Researcher: The target is a BolA/IbaG family iron-sulfur metabolism protein from the Bacteroidota/Chlorobiota group. The site spans strands, neighbouring loops and part of a helix, mixing charged and hydrophobic side chains.

The target sequence is: MTQQEFYDELKALAAQKEIKVRLEAGNFEGGLCTVDHQQVILINRRHHQTRRVNVLARALHEVGLDDLYVKPALRDRIDDEVAANMSTE

The starting binder is an antibody Fv: VH: QVQLQQSGPRLVRPSQTLSLTCAISGDSISIDLDEWSWIRQSPSRGLEWLGRTQFHDDWTNDYAVSVKSRITVNPDTSRNQFTLQLNSVTPEDTALYYCARTTDDENGILIPFAYWGQGTLVTVSS VL: QSALTQPASVSGSPGQSITISCTGTSSGGVDIDLLSWYQQHPDKAPKVLLYEVSKRPSGVSSRFSGSKSGNTASLTISGLQAEDQADYHCSSRAGNFTYVFGGGTKLTVL

In silico complex, binder last:
Amino acid sequence: MTQQEFYDELKALAAQKEIKVRLEAGNFEGGLCTVDHQQVILINRRHHQTRRVNVLARALHEVGLDDLYVKPALRDRIDDEVAANMSTE
Amino acid sequence: QVQLQQSGPRLVRPSQTLSLTCAISGDSISIDLDEWSWIRQSPSRGLEWLGRTQFHDDWTNDYAVSVKSRITVNPDTSRNQFTLQLNSVTPEDTALYYCARTTDDENGILIPFAYWGQGTLVTVSS
Amino acid sequence: QSALTQPASVSGSPGQSITISCTGTSSGGVDIDLLSWYQQHPDKAPKVLLYEVSKRPSGVSSRFSGSKSGNTASLTISGLQAEDQADYHCSSRAGNFTYVFGGGTKLTVL
Repeated sequence: MTQQEFYDELKALAAQKEIKVRLEAGNFEGGLCTVDHQQVILINRRHHQTRRVNVLARALHEVGLDDLYVKPALRDRIDDEVAANMSTE
Repeated sequence: QVQLQQSGPRLVRPSQTLSLTCAISGDSISIDLDEWSWIRQSPSRGLEWLGRTQFHDDWTNDYAVSVKSRITVNPDTSRNQFTLQLNSVTPEDTALYYCARTTDDENGILIPFAYWGQGTLVTVSS
Repeated sequence: QSALTQPASVSGSPGQSITISCTGTSSGGVDIDLLSWYQQHPDKAPKVLLYEVSKRPSGVSSRFSGSKSGNTASLTISGLQAEDQADYHCSSRAGNFTYVFGGGTKLTVL
């Protein structure tokens, strides 16, 4: 799967959880946040596609996906990102 | 040529609702991630951003804290325009009101308030 | 209160360079990297001069340049001309997906 394909699949998972994905310019990491009492996933539009995928994968892992079917390749991508993010210190 | 053409009444009485319209020509209001803003200007406060509407999968609105309880910005895709409603106005809402468009440059970098309407001076008075 | 501070006025002579500052307060939540500059002539709408500190839209003269240092952005106008006499405003993103403007600077060309 390409990074665009991963991005599109991750957005579809967010939609199944009824969570909006917002793209905004700024100087922030991004991730899961709350805006007006609703969960949103915030993506920095200045980031390249791979970094957008990384943020989205981490945010969806935080949301929890145990109640959804997730394609094996997509689950591996999420798990790989969570593992890599925890080891980068 | 993108143009923003404003219309609306220039005198509003206290406690009434101020309503302004910004008609867009040359581009669609539904361009993804573009922002459609209202900004006002007065001698005492200078330029003051009031709020915006933005389309990405759905319409999302963001408003300045100072007016958030009284403001609505509405897109109208069928007429290619957007409106400002500001409820319960007082003389402190007297200002020159502008609409503005935020859009990307050729490299996808955001240009805030790249296009402006001509301005509408609104007086709030008895 | 405004999260962006500008001097009320500056002046210069034709041919000189002048600089207008715009400083974010530490508590204002302003992203100085997203700072924009606007020129406004009397009875006219503002016009964007610079965005993201130093980027010029097509059609804006290279006499207008921008820089930043810490939480202060600067607009520099080189080769000052009579038509540069105007108000200059800075703006940037602030918290909760909002925008703020500085108080504006009146440039007088002597």

Modeller: Every structure and effect on binding here comes from computation, not experiment. Numbering is sequential along each chain, and residues marked heavy or light belong to the binder. Each candidate is compared with the incumbent, the best design so far.

Researcher: Say whether heavy H56L, in CDR-H2, raises binding.

Modeller: It doesn't; it lowers predicted binding. The histidine rests against target L23, and with leucine the complex has no reliable pose. Leucine is hydrophobic enough for that neighbour, so the ring's shape or polarity may be what matters.

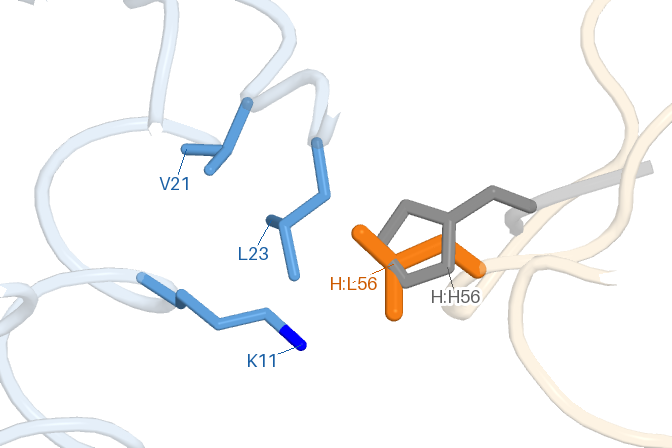
Heavy H56L with target K11, V21 and L23, showing the old side chain in gray, the new in orange and target residues in blue. The close-ups each come from a single predicted structure, whose polar contacts are dashed; the discussion ignores those that don't recur across predictions.

Researcher: What does light F97Y, in CDR-L3, do to affinity?

Modeller: It lowers the computed affinity. Phenylalanine lies against target R22, E24, V35 and L42, whereas the tyrosine candidate cannot be placed with confidence. Burying a hydroxyl in this partly hydrophobic patch is plausibly costly.

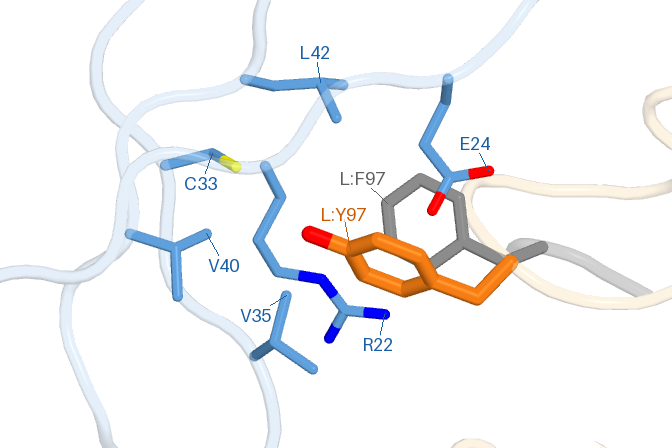
Light F97Y with target R22, E24, V35 and L42.

Researcher: Does light D31P, in CDR-L1, leave binding unchanged?

Modeller: Yes, essentially, as modelled. Aspartate only grazes target G26 and N27, and proline makes no lasting contact. Target R45 gains a hydrogen bond with the heavy L33 backbone and a salt bridge with heavy E35, without net benefit.

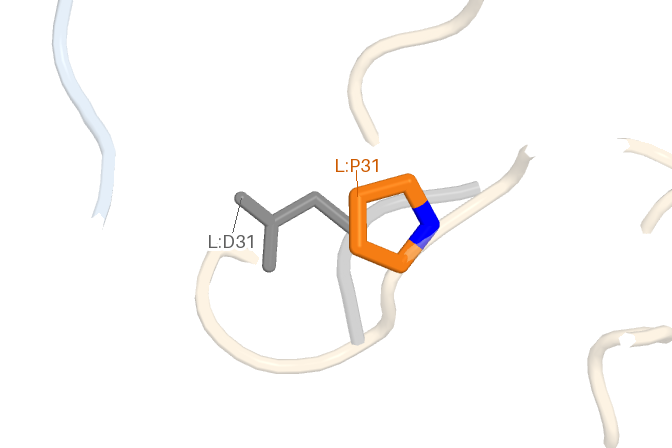
Light D31P, with the old binder overlaid on the new pose and no target residue close enough to draw.

Researcher: Would heavy L110K, in CDR-H3, be worth keeping?

Modeller: Not especially; predicted binding barely changes. Leucine brushes target A25 and R45. Lysine forms a salt bridge with target E24 but sits near the positive R45, so attraction and repulsion may cancel. Light D31 also gains a hydrogen bond to target N27, while heavy L33 loses its packing against R45.

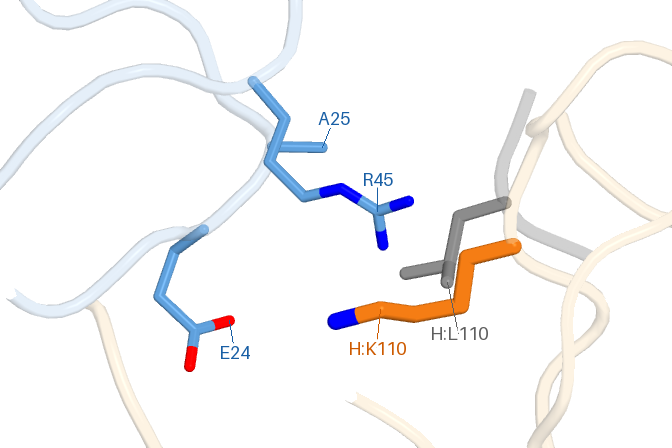
Heavy L110K with target E24, A25 and R45.

Researcher: Say whether light D33N, in CDR-L1, raises binding.

Modeller: It doesn't; computed binding is flat. Aspartate hydrogen-bonds to target N27, which asparagine hardly reaches. That bond seems to contribute little.

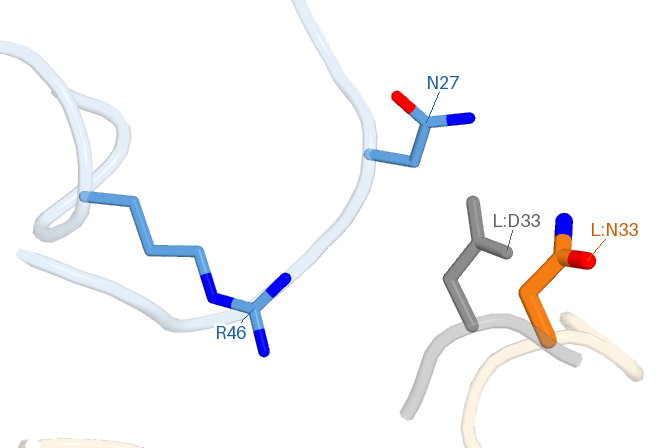
Light D33N with target N27 and R46.

Researcher: What does light D31S do to affinity?

Modeller: Nothing meaningful; predicted affinity holds steady. Serine gives up the faint contact with target G26 and N27. Together with the proline result, this suggests a tolerant position.

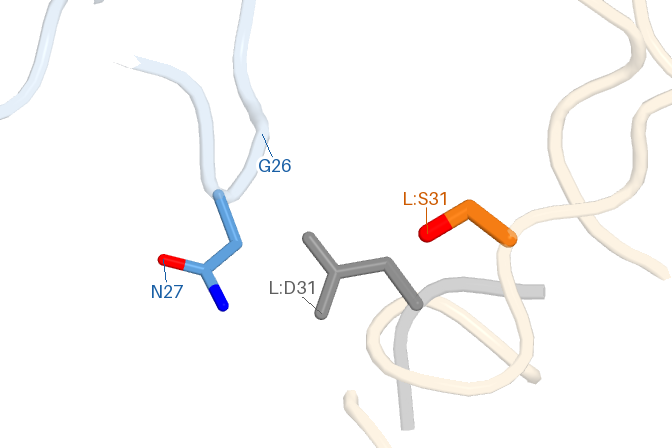
Light D31S with target G26 and N27.

Researcher: Does heavy L33S, in CDR-H1, leave binding unchanged?

Modeller: Yes, modelled binding is about the same. Leucine packs against target L23 and R45, while serine only skims them, so the full hydrophobic contact appears dispensable.

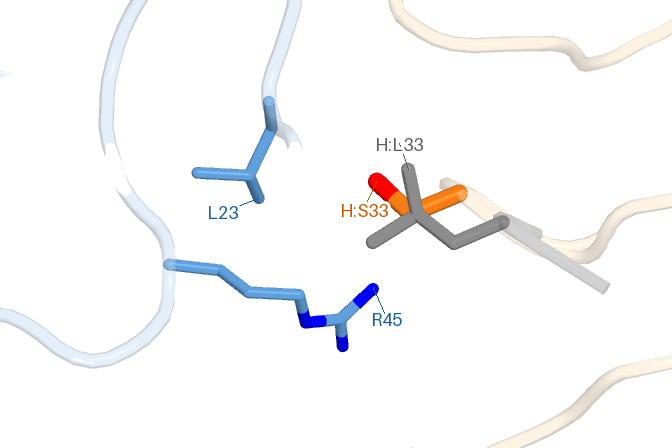
Heavy L33S with target L23 and R45.

Researcher: Would heavy L33Y be worth keeping?

Modeller: No, predicted binding declines. Leucine's fit against target L23 and R45 gives way to an uncertain pose, perhaps because the ring needs too much room. The starting design remains the incumbent.

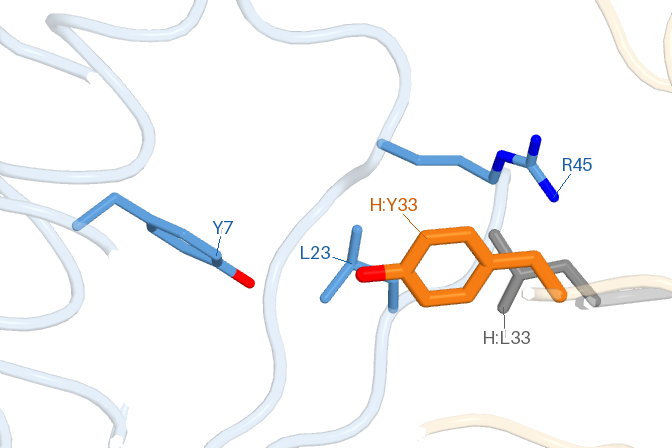
Heavy L33Y with target Y7, L23 and R45.

Researcher: Say whether heavy R52Q, in CDR-H2, raises binding.

Modeller: It does in the prediction, and this candidate becomes the incumbent. Arginine forms a salt bridge with target E24 but lies near the like-charged target R22. Glutamine makes no steady contact itself. Around it, heavy Q54 gains a hydrogen bond to R22, light R93 packs against E24, light N96 meets target V35, and heavy D62 is no longer close to E24's negative charge. Less repulsion and these new contacts probably outweigh the lost bridge.

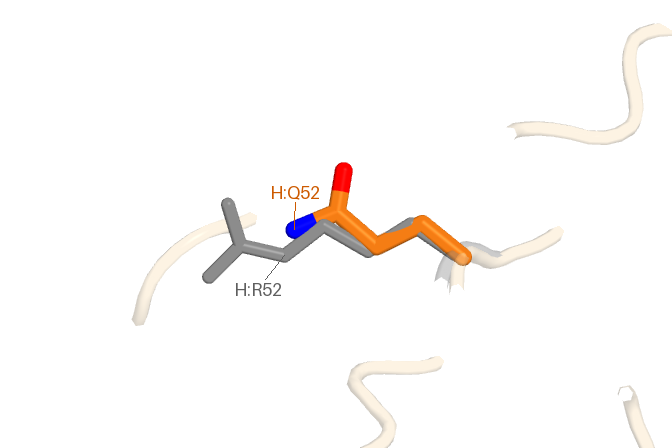
Heavy R52Q, with the old binder overlaid on the new pose and no target residue close enough to draw.

Researcher: What does heavy L33Y do to affinity on this incumbent?

Modeller: It lowers predicted affinity sharply. Leucine still sits against target L23 and R45, and tyrosine again yields no dependable pose, consistent with limited space.

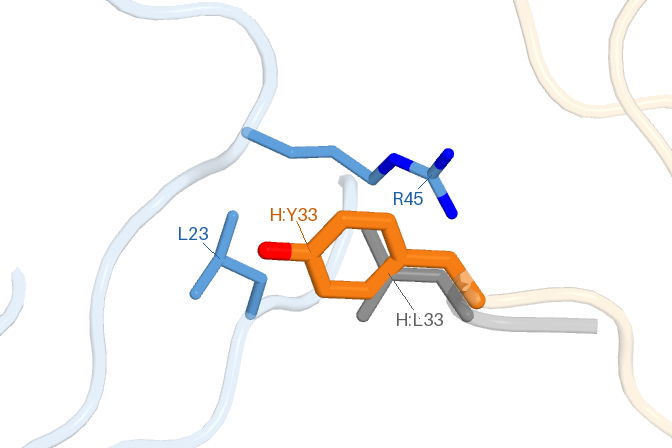
Heavy L33Y with target L23 and R45.

Researcher: Does heavy T60K, in CDR-H2, leave binding unchanged?

Modeller: No, computed binding falls steeply. Threonine hydrogen-bonds to target K20 and lies against target R22; with lysine, no convincing arrangement emerges. A long positive side chain probably suits neither positive neighbour.

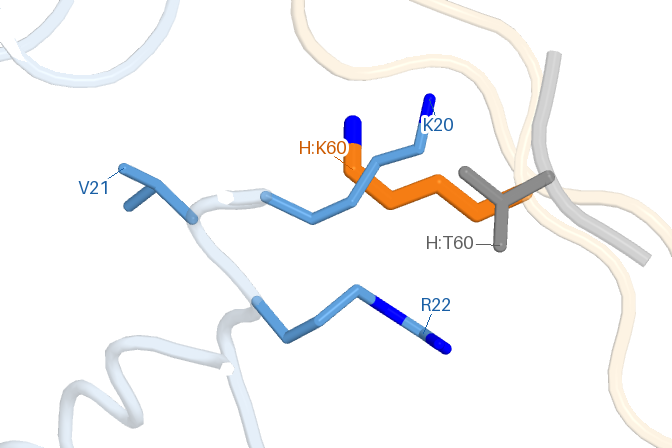
Heavy T60K with target K20, V21 and R22.

Researcher: Would light R93K, in CDR-L3, be worth keeping?

Modeller: Yes, predicted binding improves, and it joins heavy R52Q in the incumbent. Both side chains pack against target E24 and form a salt bridge with it. The addition is a hydrogen bond from the light F97 backbone to E24. Lysine's smaller tip may let the loop settle while preserving the charge pair.

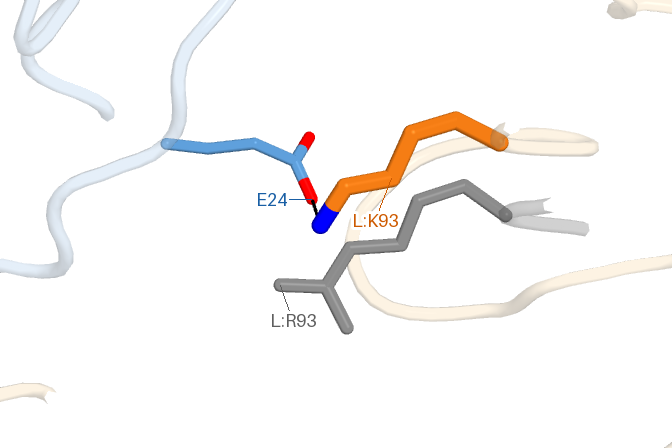
Light R93K with target E24.

Researcher: Say whether light F97W raises binding.

Modeller: It doesn't; it greatly lowers modelled binding. Phenylalanine contacts target R22, E24 and L42 and makes that backbone hydrogen bond, but tryptophan leaves the pose unresolved. Since tyrosine also loses, the space seems closely matched to phenylalanine.

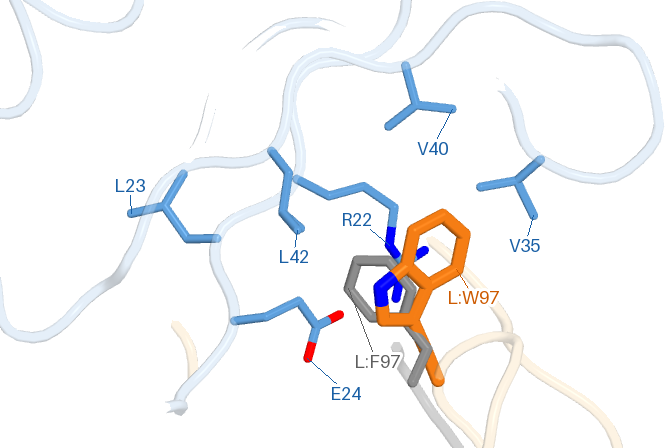
Light F97W with target R22, E24, V35 and L42.

Researcher: What does heavy L33G do to affinity?

Modeller: It lowers predicted affinity. Packing against target L23 and R45 is exchanged for a backbone hydrogen bond to R45. Other hydrogen bonds shift: heavy Q54 switches from target R22 to the L23 backbone, and heavy H56 from target K11 to Y7. Light K93 loses its packing against target E24, and heavy D62 comes near that like charge again. As serine was tolerated earlier, glycine's flexibility may matter more than the missing bulk.

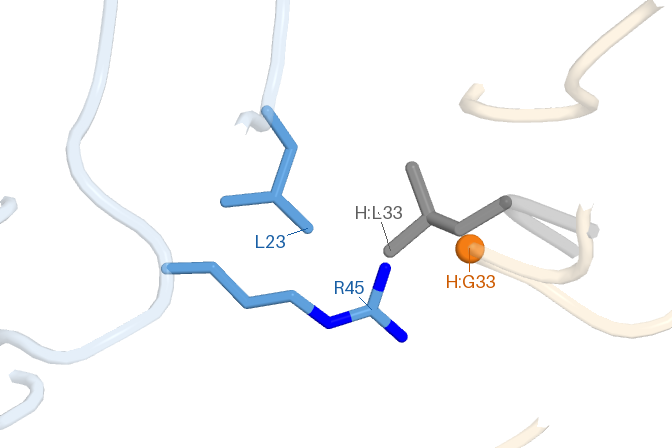
Heavy L33G with target L23 and R45.

Researcher: Does light N96I, in CDR-L3, leave binding unchanged?

Modeller: No, computed binding rises substantially, making this the incumbent. Asparagine scarcely meets target E24 and L42, whereas isoleucine nestles against both and against target F28. Hydrogen bonds appear from the heavy G108 backbone to target R45 and from light D31 to the target N27 backbone.

There are costs: the bonds from heavy Q54 to target R22 and from the light F97 backbone to E24 disappear, light K93 stops packing against E24, and heavy D62 approaches E24. Covering the hydrophobic F28 and L42 likely more than compensates.

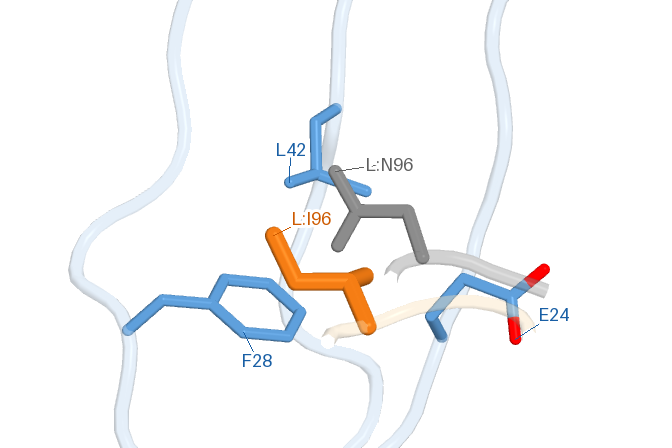
Light N96I with target E24, F28 and L42.

Researcher: Would light I96V be worth keeping?

Modeller: Not especially; predicted binding barely changes, so isoleucine stays. Valine likewise packs against target E24, F28 and L42, suggesting that either branched hydrophobic side chain covers the patch.

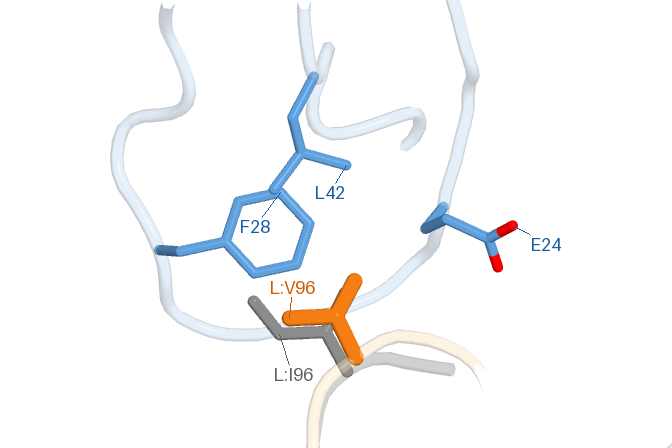
Light I96V with target E24, F28 and L42.

Researcher: Say whether heavy L33G raises binding with light I96 in place.

Modeller: It doesn't; modelled binding drops. Glycine trades leucine's contact with target L23 for a backbone hydrogen bond to target R45, while heavy G108 loses its own bond to R45. Heavy Q54 bonds to the L23 backbone, and heavy H56 again moves its hydrogen bond from target K11 to Y7, also packing there. The recurrence suggests that glycine disturbs how neighbouring loops sit.

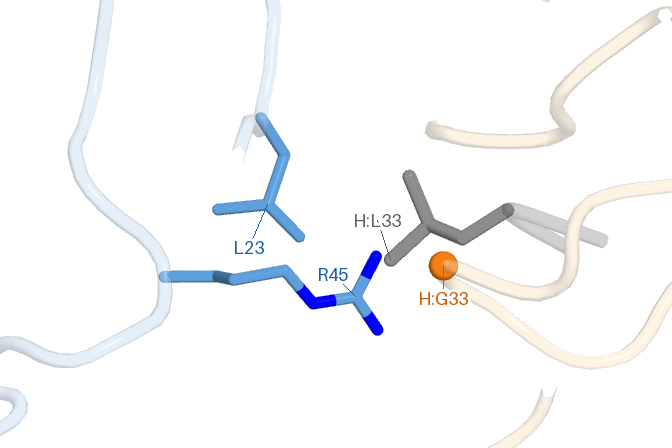
Heavy L33G with target L23 and R45.

Researcher: Which design is best overall?

Modeller: The one carrying the replacements heavy R52Q and light R93K/N96I. Its predicted binding is far better than the starting design's, and its interface is modelled with confidence.

Its sequence is: VH: QVQLQQSGPRLVRPSQTLSLTCAISGDSISIDLDEWSWIRQSPSRGLEWLGQTQFHDDWTNDYAVSVKSRITVNPDTSRNQFTLQLNSVTPEDTALYYCARTTDDENGILIPFAYWGQGTLVTVSS VL: QSALTQPASVSGSPGQSITISCTGTSSGGVDIDLLSWYQQHPDKAPKVLLYEVSKRPSGVSSRFSGSKSGNTASLTISGLQAEDQADYHCSSKAGIFTYVFGGGTKLTVL

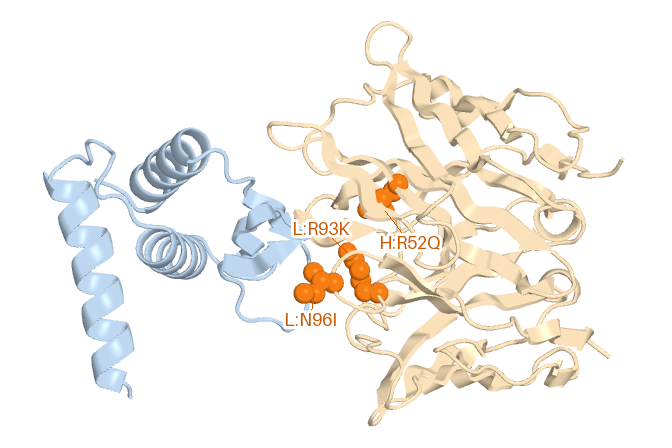
The whole final complex, with the target pale blue, the binder pale orange and side chains that differ from the start as orange spheres.

Researcher: What does this target want from a binder?

Modeller: The predictions favor a CDR-L3 that covers target F28, V35 and L42 while pairing with target E24. That means isoleucine or valine at light 96, phenylalanine at light 97, and lysine over arginine at light 93. In CDR-H2 they favor neutral glutamine over arginine at heavy 52, histidine at heavy 56 beside target K11 and L23, and threonine at heavy 60 against target R22.

Salt bridges surround this core, from heavy D57, D62, K68 and D104 to target K11, R22, D36 and R45 respectively, and from light E52 to target R46, though no candidate tests their worth. Light 31, light 33 and heavy 110 tolerate the replacements tried, and heavy 33 accepts leucine or serine.

The predictions argue against positive charge near target K20 and R22, leucine at heavy 56, larger aromatics at light 97, and tyrosine or glycine at heavy 33.